Biochemist: Which surface of the target does this minibinder cover?

Structural biologist: A sheet of strands and its bordering loops on a YbjN domain-containing protein from Myxococcota, hydrophobic in the middle and charged at the edges. Every structure and outcome here is predicted by a model, and none is measured.

Biochemist: The target is: MTMAADDDTKRAITLVEEAIGRLGIDAASAKLTGDADVASYVLRRGSARIVVAVHAPAAGREGSLRIAAPVVKIPAADAQRAALFQHVLELNARELVGAAFGLLGGDVVVVSERALRDLDASEVDAAIRSVGRLADSWDDALATRFSTQRSSDQRSE

The starting binder is: SFLLLLIFFADAAFDNGASDDSMRSQIQSFRDYIERNADEYSEEEVREAREALEALERRFQRRLRRRRQ

Computed backbone of the complex, before any changes:
Amino acid sequence: MTMAADDDTKRAITLVEEAIGRLGIDAASAKLTGDADVASYVLRRGSARIVVAVHAPAAGREGSLRIAAPVVKIPAADAQRAALFQHVLELNARELVGAAFGLLGGDVVVVSERALRDLDASEVDAAIRSVGRLADSWDDALATRFSTQRSSDQRSE
Amino acid sequence: SFLLLLIFFADAAFDNGASDDSMRSQIQSFRDYIERNADEYSEEEVREAREALEALERRFQRRLRRRRQ
Repeated sequence: MTMAADDDTKRAITLVEEAIGRLGIDAASAKLTGDADVASYVLRRGSARIVVAVHAPAAGREGSLRIAAPVVKIPAADAQRAALFQHVLELNARELVGAAFGLLGGDVVVVSERALRDLDASEVDAAIRSVGRLADSWDDALATRFSTQRSSDQRSE
Repeated sequence: SFLLLLIFFADAAFDNGASDDSMRSQIQSFRDYIERNADEYSEEEVREAREALEALERRFQRRLRRRRQ
């Protein structure tokens, strides 16, 4: 018995593609990859780029919707790094609902993740909007305060 | 960088047991995305993404070889 694509995963993909359409984006054009195990999409929201991924259940994990966006590059100087990390941890504790700042691949990122079970259209819309809004709202402020660059800058030198 | 974020999603899928077909498809899709969109990213970001993707591909190929033994 293969577990490559289940009903919750197929339903979540439909919900995500409909949500992308409600943003005025062609879902087929936004689609990065799609197979029985994962479907992922690249979206632009304000100054942020957003990845949306639907993961089928695998390896004892239930299926999940994961949405992430990079915010700023981690600065090279130790003092700026330490100050930035403390600040985003404080923001996680006080300011965020349903999402968190994290560190990934040399960037501060915003991530939201939830199970596919009982997922509905409003929850997908809210998750995409929240990640996009947080990344866009904080990228300039964090870049300025901690002397780094927004992750969205195309020719950062 | 955004490109590294994409590849770390594939890394997580690999570590969490994504099928060989899915990993092959994801690696190819990300390679195509990087090359098609390279002019939208800094030269450094593209280089880092290519290196990370090559590293993931090497890990994937090692897993395939072990399974053939």

In the first round, what do L6I and F8H do?

Structural biologist: Both are in the binder's first helix, where L6 rests on target L32, V42 and V51, and F8 on L104 and G105. The pair comes out level in the prediction, so the starting design remains the current lead. I6 loses V42 and H8 loses G105, apparently at little net cost.

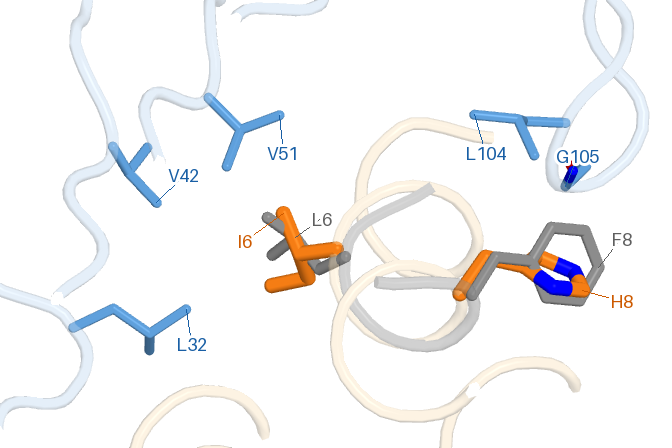
L6I and F8H near target L32, V42, V51, L104 and G105, with old side chains gray, new ones orange and target residues blue. The close-ups each come from a single predicted structure, whose polar contacts are dashed; a bond that most other predictions lack is treated as absent in the text.

Biochemist: What about F8A with E45D?

Structural biologist: F8 covers target L104 and G105, while E45, in the third helix, has no lasting contact. The calculation favors this variant, which becomes the current lead. A8 still meets L104, suggesting a ring is unnecessary, and D45 forms a salt bridge with target K73. Either could explain the gain.

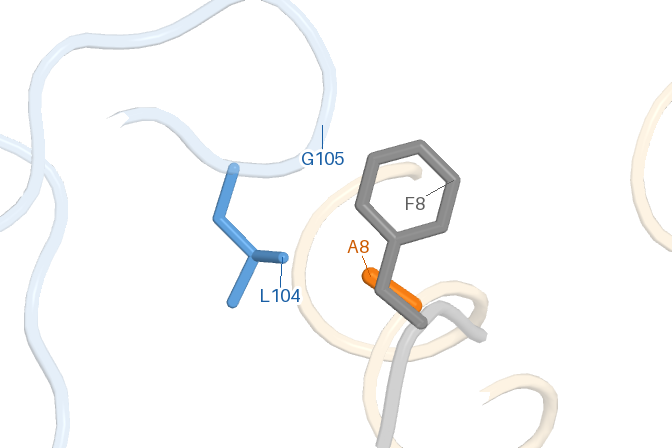
F8A beside target L104 and G105.

Biochemist: And F2V, L6F and S29T?

Structural biologist: F2, in the first helix, lies against target V42, R49, I50, V51 and P70. L6 touches L32, V42 and V51, and S29, in the second helix, hydrogen-bonds to the L32 backbone. Together they are predicted to impair binding severely. V2 loses V42 and I50, F6 keeps leucine's partners, and T29 contacts L32 and T33 without the hydrogen bond. Valine may be too small to replace the ring.

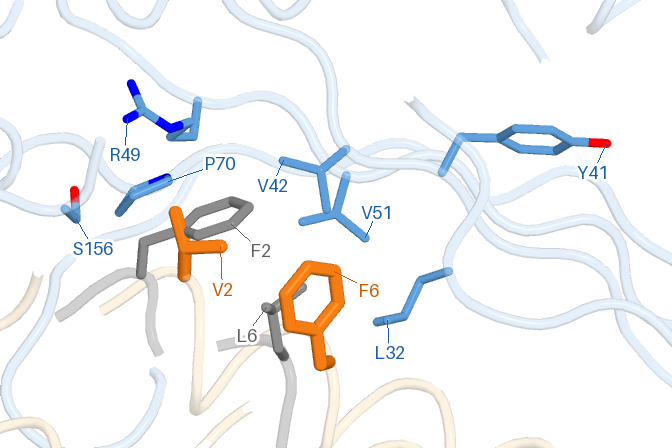
F2V and L6F among target L32, V42, R49, V51 and P70.

Biochemist: How do L5K, N16H and Y33R fare?

Structural biologist: In the first helix, L5 nestles among target V51, A68, A69, P70, L104 and V109, and N16 touches R61. Y33, in the second, covers L32 and V42 and hydrogen-bonds to R44. The variant comes out far behind in the prediction, with no reliable placement on the target. Burying lysine's charge in a hydrophobic pocket is a plausible cause, as is bringing arginine near target R44.

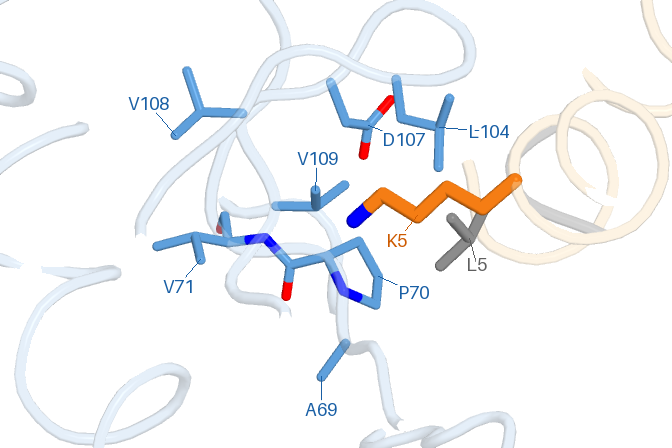
L5K near target A69, P70, L104 and V109, with the variant laid onto the earlier design's pose.

Biochemist: What happens with F30W and E40P?

Structural biologist: Both are in the second helix, F30 against target L32 and E40 salt-bridged to R44 and R49. This is computed to be highly unfavorable, and the binding position is again uncertain. Proline removes the charge and can disrupt a helix, while tryptophan may be too bulky.

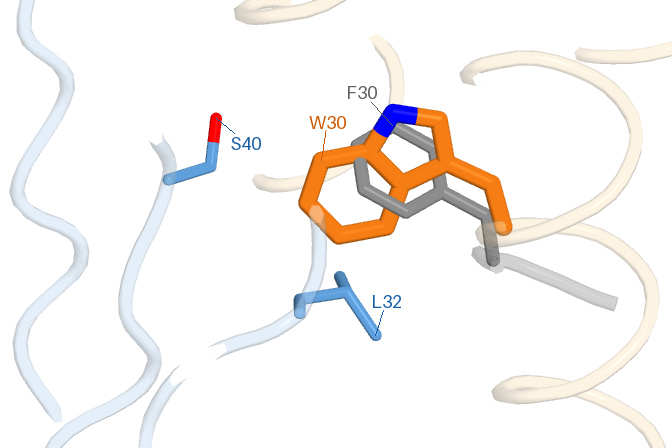
F30W beside target L32 and S40.

Biochemist: And N16R with S25R?

Structural biologist: N16 touches target R61, and S25, in the second helix, only grazes T33 and D35. The pair comes out ahead in the prediction and becomes the current lead. R16 lies along H55 and R61 and hydrogen-bonds to the E62 backbone, while R25 forms a salt bridge with D35. Arginine's reach probably helps, despite the like charge of target R61.

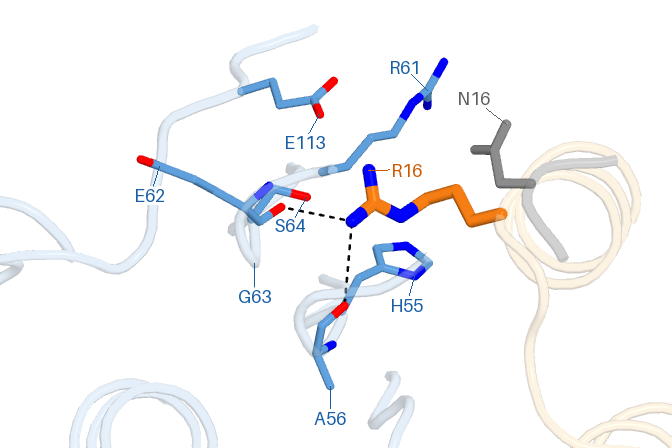
N16R near target H55, R61, E62, S64 and E113.

Biochemist: What do F2M, A13V and R16A give?

Structural biologist: F2 occupies its patch around target V51, A13 in the same helix skims V38 and H55, and R16 holds H55, R61 and E62. This is expected to be a much weaker binder. M2 keeps all its neighbors except I50 and V13 meets H55, but A16 scarcely reaches the target. Losing arginine's contacts, the ring, or both could explain it.

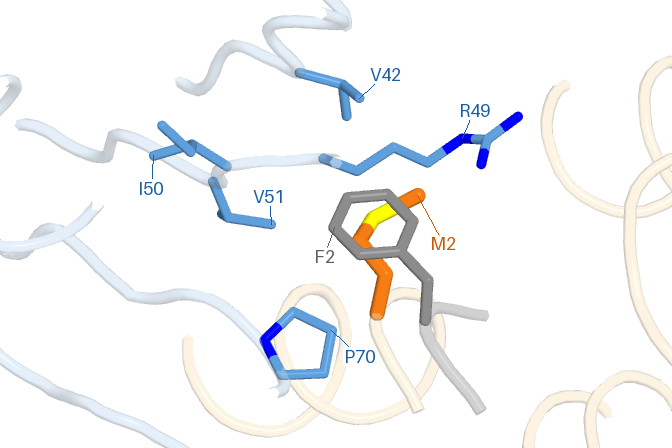
F2M among target V42, R49, I50, V51 and P70.

Biochemist: And F2L with D45P?

Structural biologist: F2 spans target V42, R49, I50, V51 and P70, while D45 now only brushes K73. The calculation strongly disfavors the pair. L2 loses V42, I50 and P70 and picks up R44 and D153, and P45 hardly touches anything. Leucine may fit the patch poorly, or proline may distort the third helix.

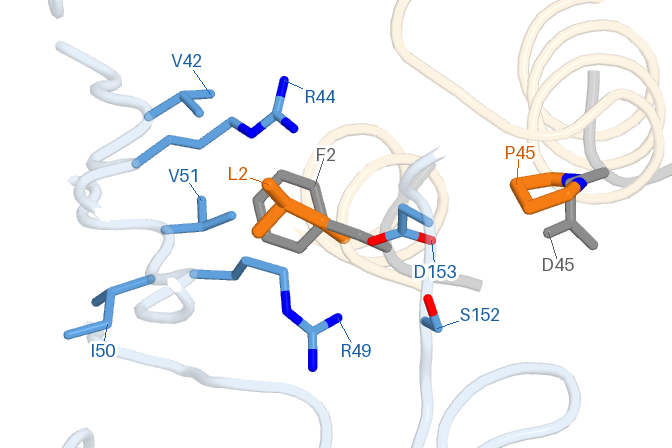
F2L and D45P with target V42, R44, R49, V51 and D153.

Biochemist: How about R25I and E43L?

Structural biologist: R25 pairs with target D35, and E43, in the third helix, has no regular partner. The variant is predicted to impair binding. I25 only grazes T33 and D35, and L43 finds no partner either. The lost salt bridge is the likeliest reason, though binder R16 also loses its hold on target H55 and E62.

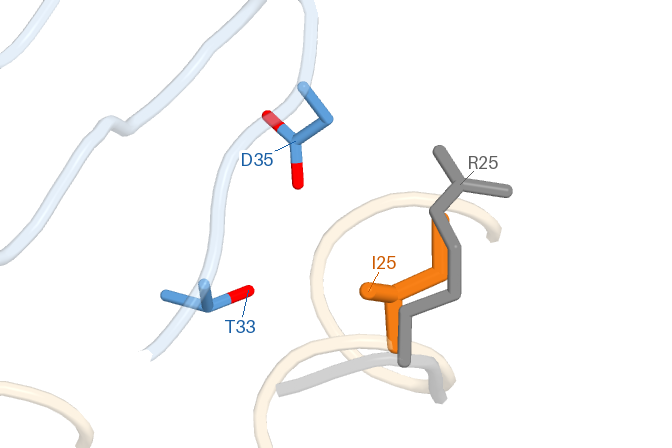
R25I beside target T33 and D35.

Biochemist: What of L6V, R25K and Y33D?

Structural biologist: L6 touches target V42 and V51, R25 pairs with D35, and Y33 covers L32 and V42. These come out far behind in the prediction. V6 loses V51, and K25 misses D35 despite keeping the charge. D33 trades V42 for a salt bridge with R44, which binder E40 loses. Thinner hydrophobic coverage probably contributes.

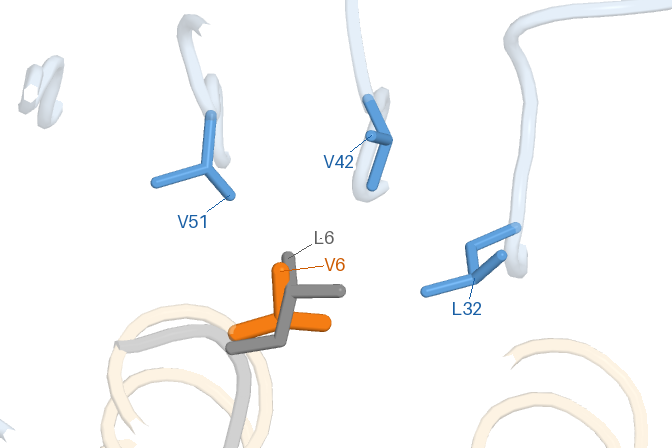
L6V near target L32, V42 and V51.

Biochemist: And A18R, S29Y and S42Q?

Structural biologist: In the binder's loops, A18 skims target D37, and S42 skims R155 and E157. S29 bonds to the L32 backbone. The combination is computed to be very unfavorable. R18 reaches V38, H55, A56 and A58, Y29 lies on L32 and T33, and Q42 makes only glancing contacts. Binder R16 loses target H55 and E62, so the two arginines may compete.

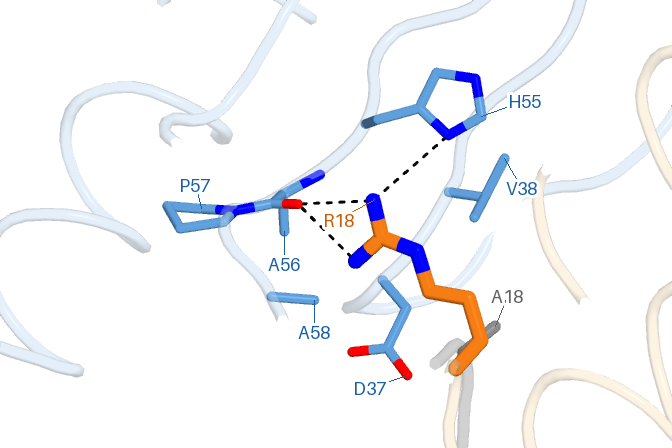
A18R near target D37, V38, H55, A56 and A58.

Biochemist: What comes of A12I, Q26L and Y41F?

Structural biologist: A12, in the first helix, hardly reaches target R66. Q26, in the second, touches T33, and loop residue Y41 hydrogen-bonds to R49. This set is predicted to improve binding and becomes the current lead. I12 rests on R66, L26 on T33 and V38, and F41 on R49. Added nonpolar contact is the likely shared benefit, since even arginine has a hydrocarbon stem to lean on.

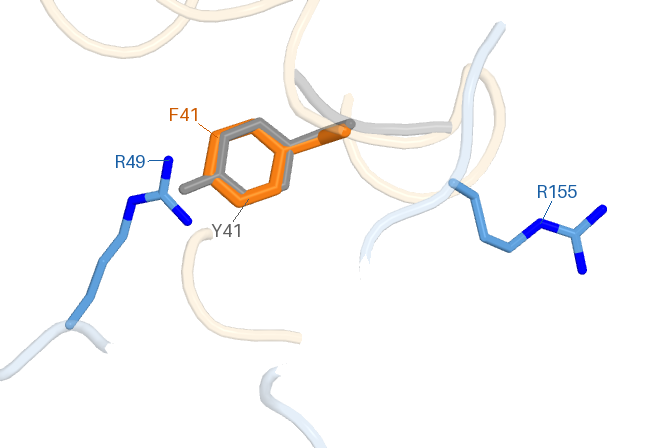
Y41F beside target R49 and R155.

Biochemist: And D39G with E43D?

Structural biologist: Neither D39, in the second helix, nor E43 contacts the target consistently. Predicted binding is essentially unchanged, and the current lead stays. The replacements make no lasting contacts either, which probably explains it.

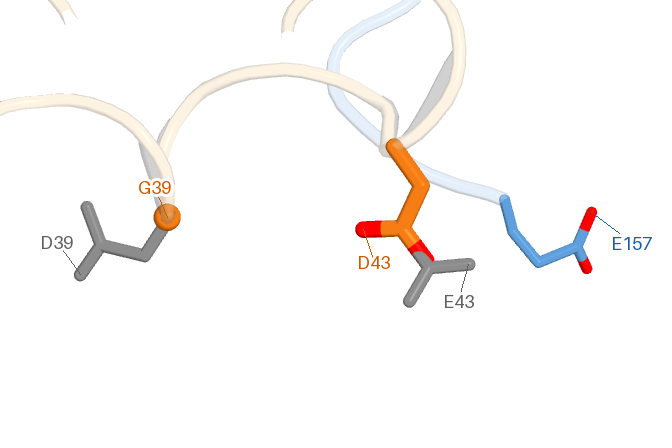
D39G and E43D with target E157.

Biochemist: What if E43D accompanies S29A?

Structural biologist: S29 bonds to the target's L32 backbone, and E43 has no partner. The calculation has no real preference. A29 brushes L32 and T33, and D43 brushes R155, so serine's hydrogen bond looks dispensable.

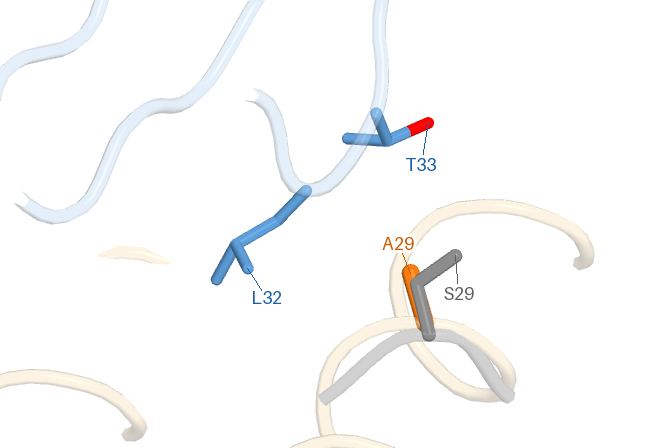
S29A beside target L32 and T33.

Biochemist: And S29A with D39G?

Structural biologist: S29 has that same bond, and D39 has no steady contact. This too comes out level in the prediction, leaving the current lead in place. A29 gives up the bond, while G39's backbone bonds to target R155 without evident net benefit.

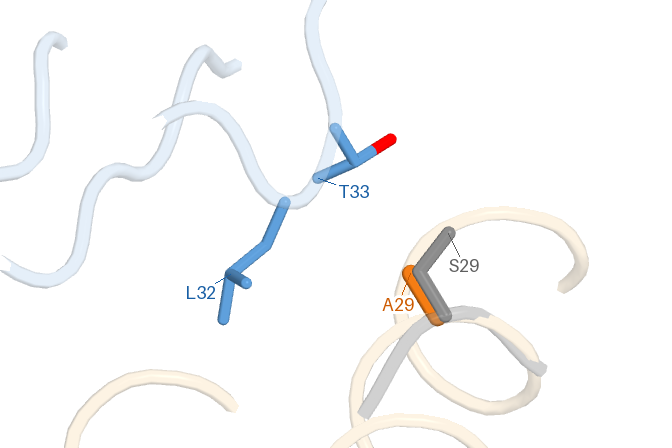
S29A, from the pairing with D39G, near target L32 and T33.

Biochemist: How do I12A, R25S and F30Q compare?

Structural biologist: I12 rests on target R66, R25 pairs with D35, and F30 covers L32 and S40. The variant is expected to be a weaker binder. A12 and Q30 scarcely touch the target, and S25 hydrogen-bonds to T33 instead. That bond presumably cannot offset the lost packing and salt bridge.

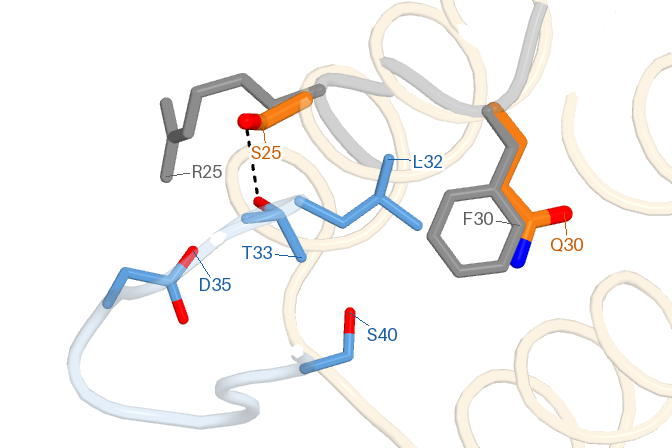
F30Q and R25S near target L32, T33, D35 and S40.

Biochemist: What about Y33R with F41L?

Structural biologist: Y33 covers target L32 and V42 and hydrogen-bonds to R49, on which F41 also rests. The pair is heavily disfavored by the calculation. R33 only grazes L32 and E157, and L41 moves to E157. Binder F2 also loses target P70, and L5 loses V51, suggesting these rings help seat the whole binder.

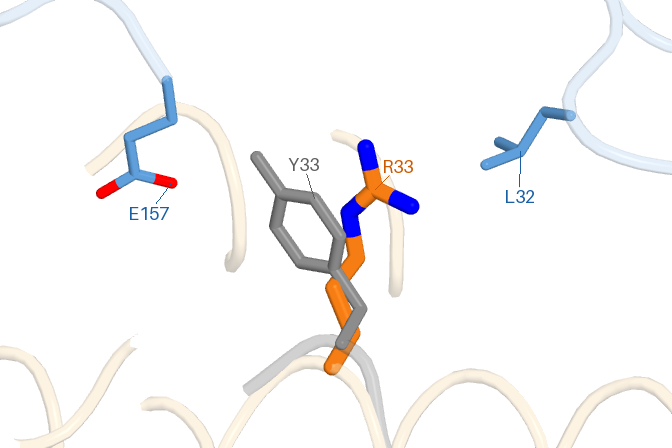
Y33R near target L32 and E157, with the old binder laid onto the new pose.

Biochemist: And L4S, I12R and L26T?

Structural biologist: L4, in the first helix, touches target G105, I12 touches R66, and L26 touches T33 and V38. The result is computed to be about neutral, so the current lead stays. S4 keeps G105, while T26 mostly withdraws. R12 lies against like-charged R66 but forms a salt bridge with E113, so gains and losses may cancel.

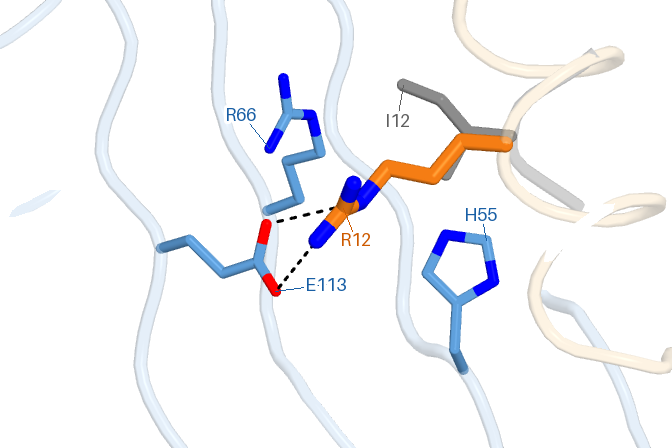
I12R near target H55, R66 and E113.

Biochemist: Which design is best overall?

Structural biologist: The one carrying F8A, E45D, N16R, S25R, A12I, Q26L and Y41F. It comes out far ahead of the start in the prediction, with a confidently modelled interface. Its sequence is: SFLLLLIAFADIAFDRGASDDSMRRLIQSFRDYIERNADEFSEEDVREAREALEALERRFQRRLRRRRQ

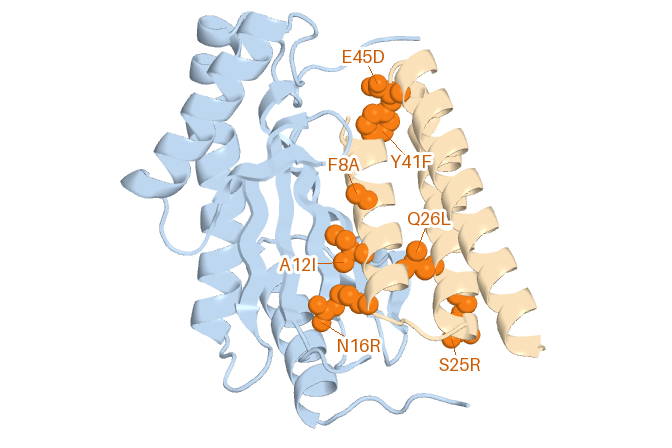
The whole final complex, with the target pale blue, the binder pale orange and side chains that differ from the start as orange spheres.

Biochemist: So what does this target want from a binder?

Structural biologist: Substitutions always came in groups, so individual roles are inferences. The predictions favor a hydrophobic center, with binder F2, L5 and F9 over the target strands around V51 and A68, although F9 was never varied. They favor aromatic rings at binder positions 30, 33 and 41, toward target L32, V42 and R49.

At the edges, they favor binder R16 reaching target H55, E62 and E113, R25 pairing with target D35, and E40 facing target R44 and R49. Isoleucine at binder position 12 and leucine at 26 fit well, though arginine and threonine are tolerated together. Alanine suffices at 8 and 29, and 39 and 43 accept modest changes.

The calculation disfavors variants that replace the ring at binder position 2 or 33, put charge at 5, remove arginine from 16 or 25, add arginine at 18, or introduce helical prolines.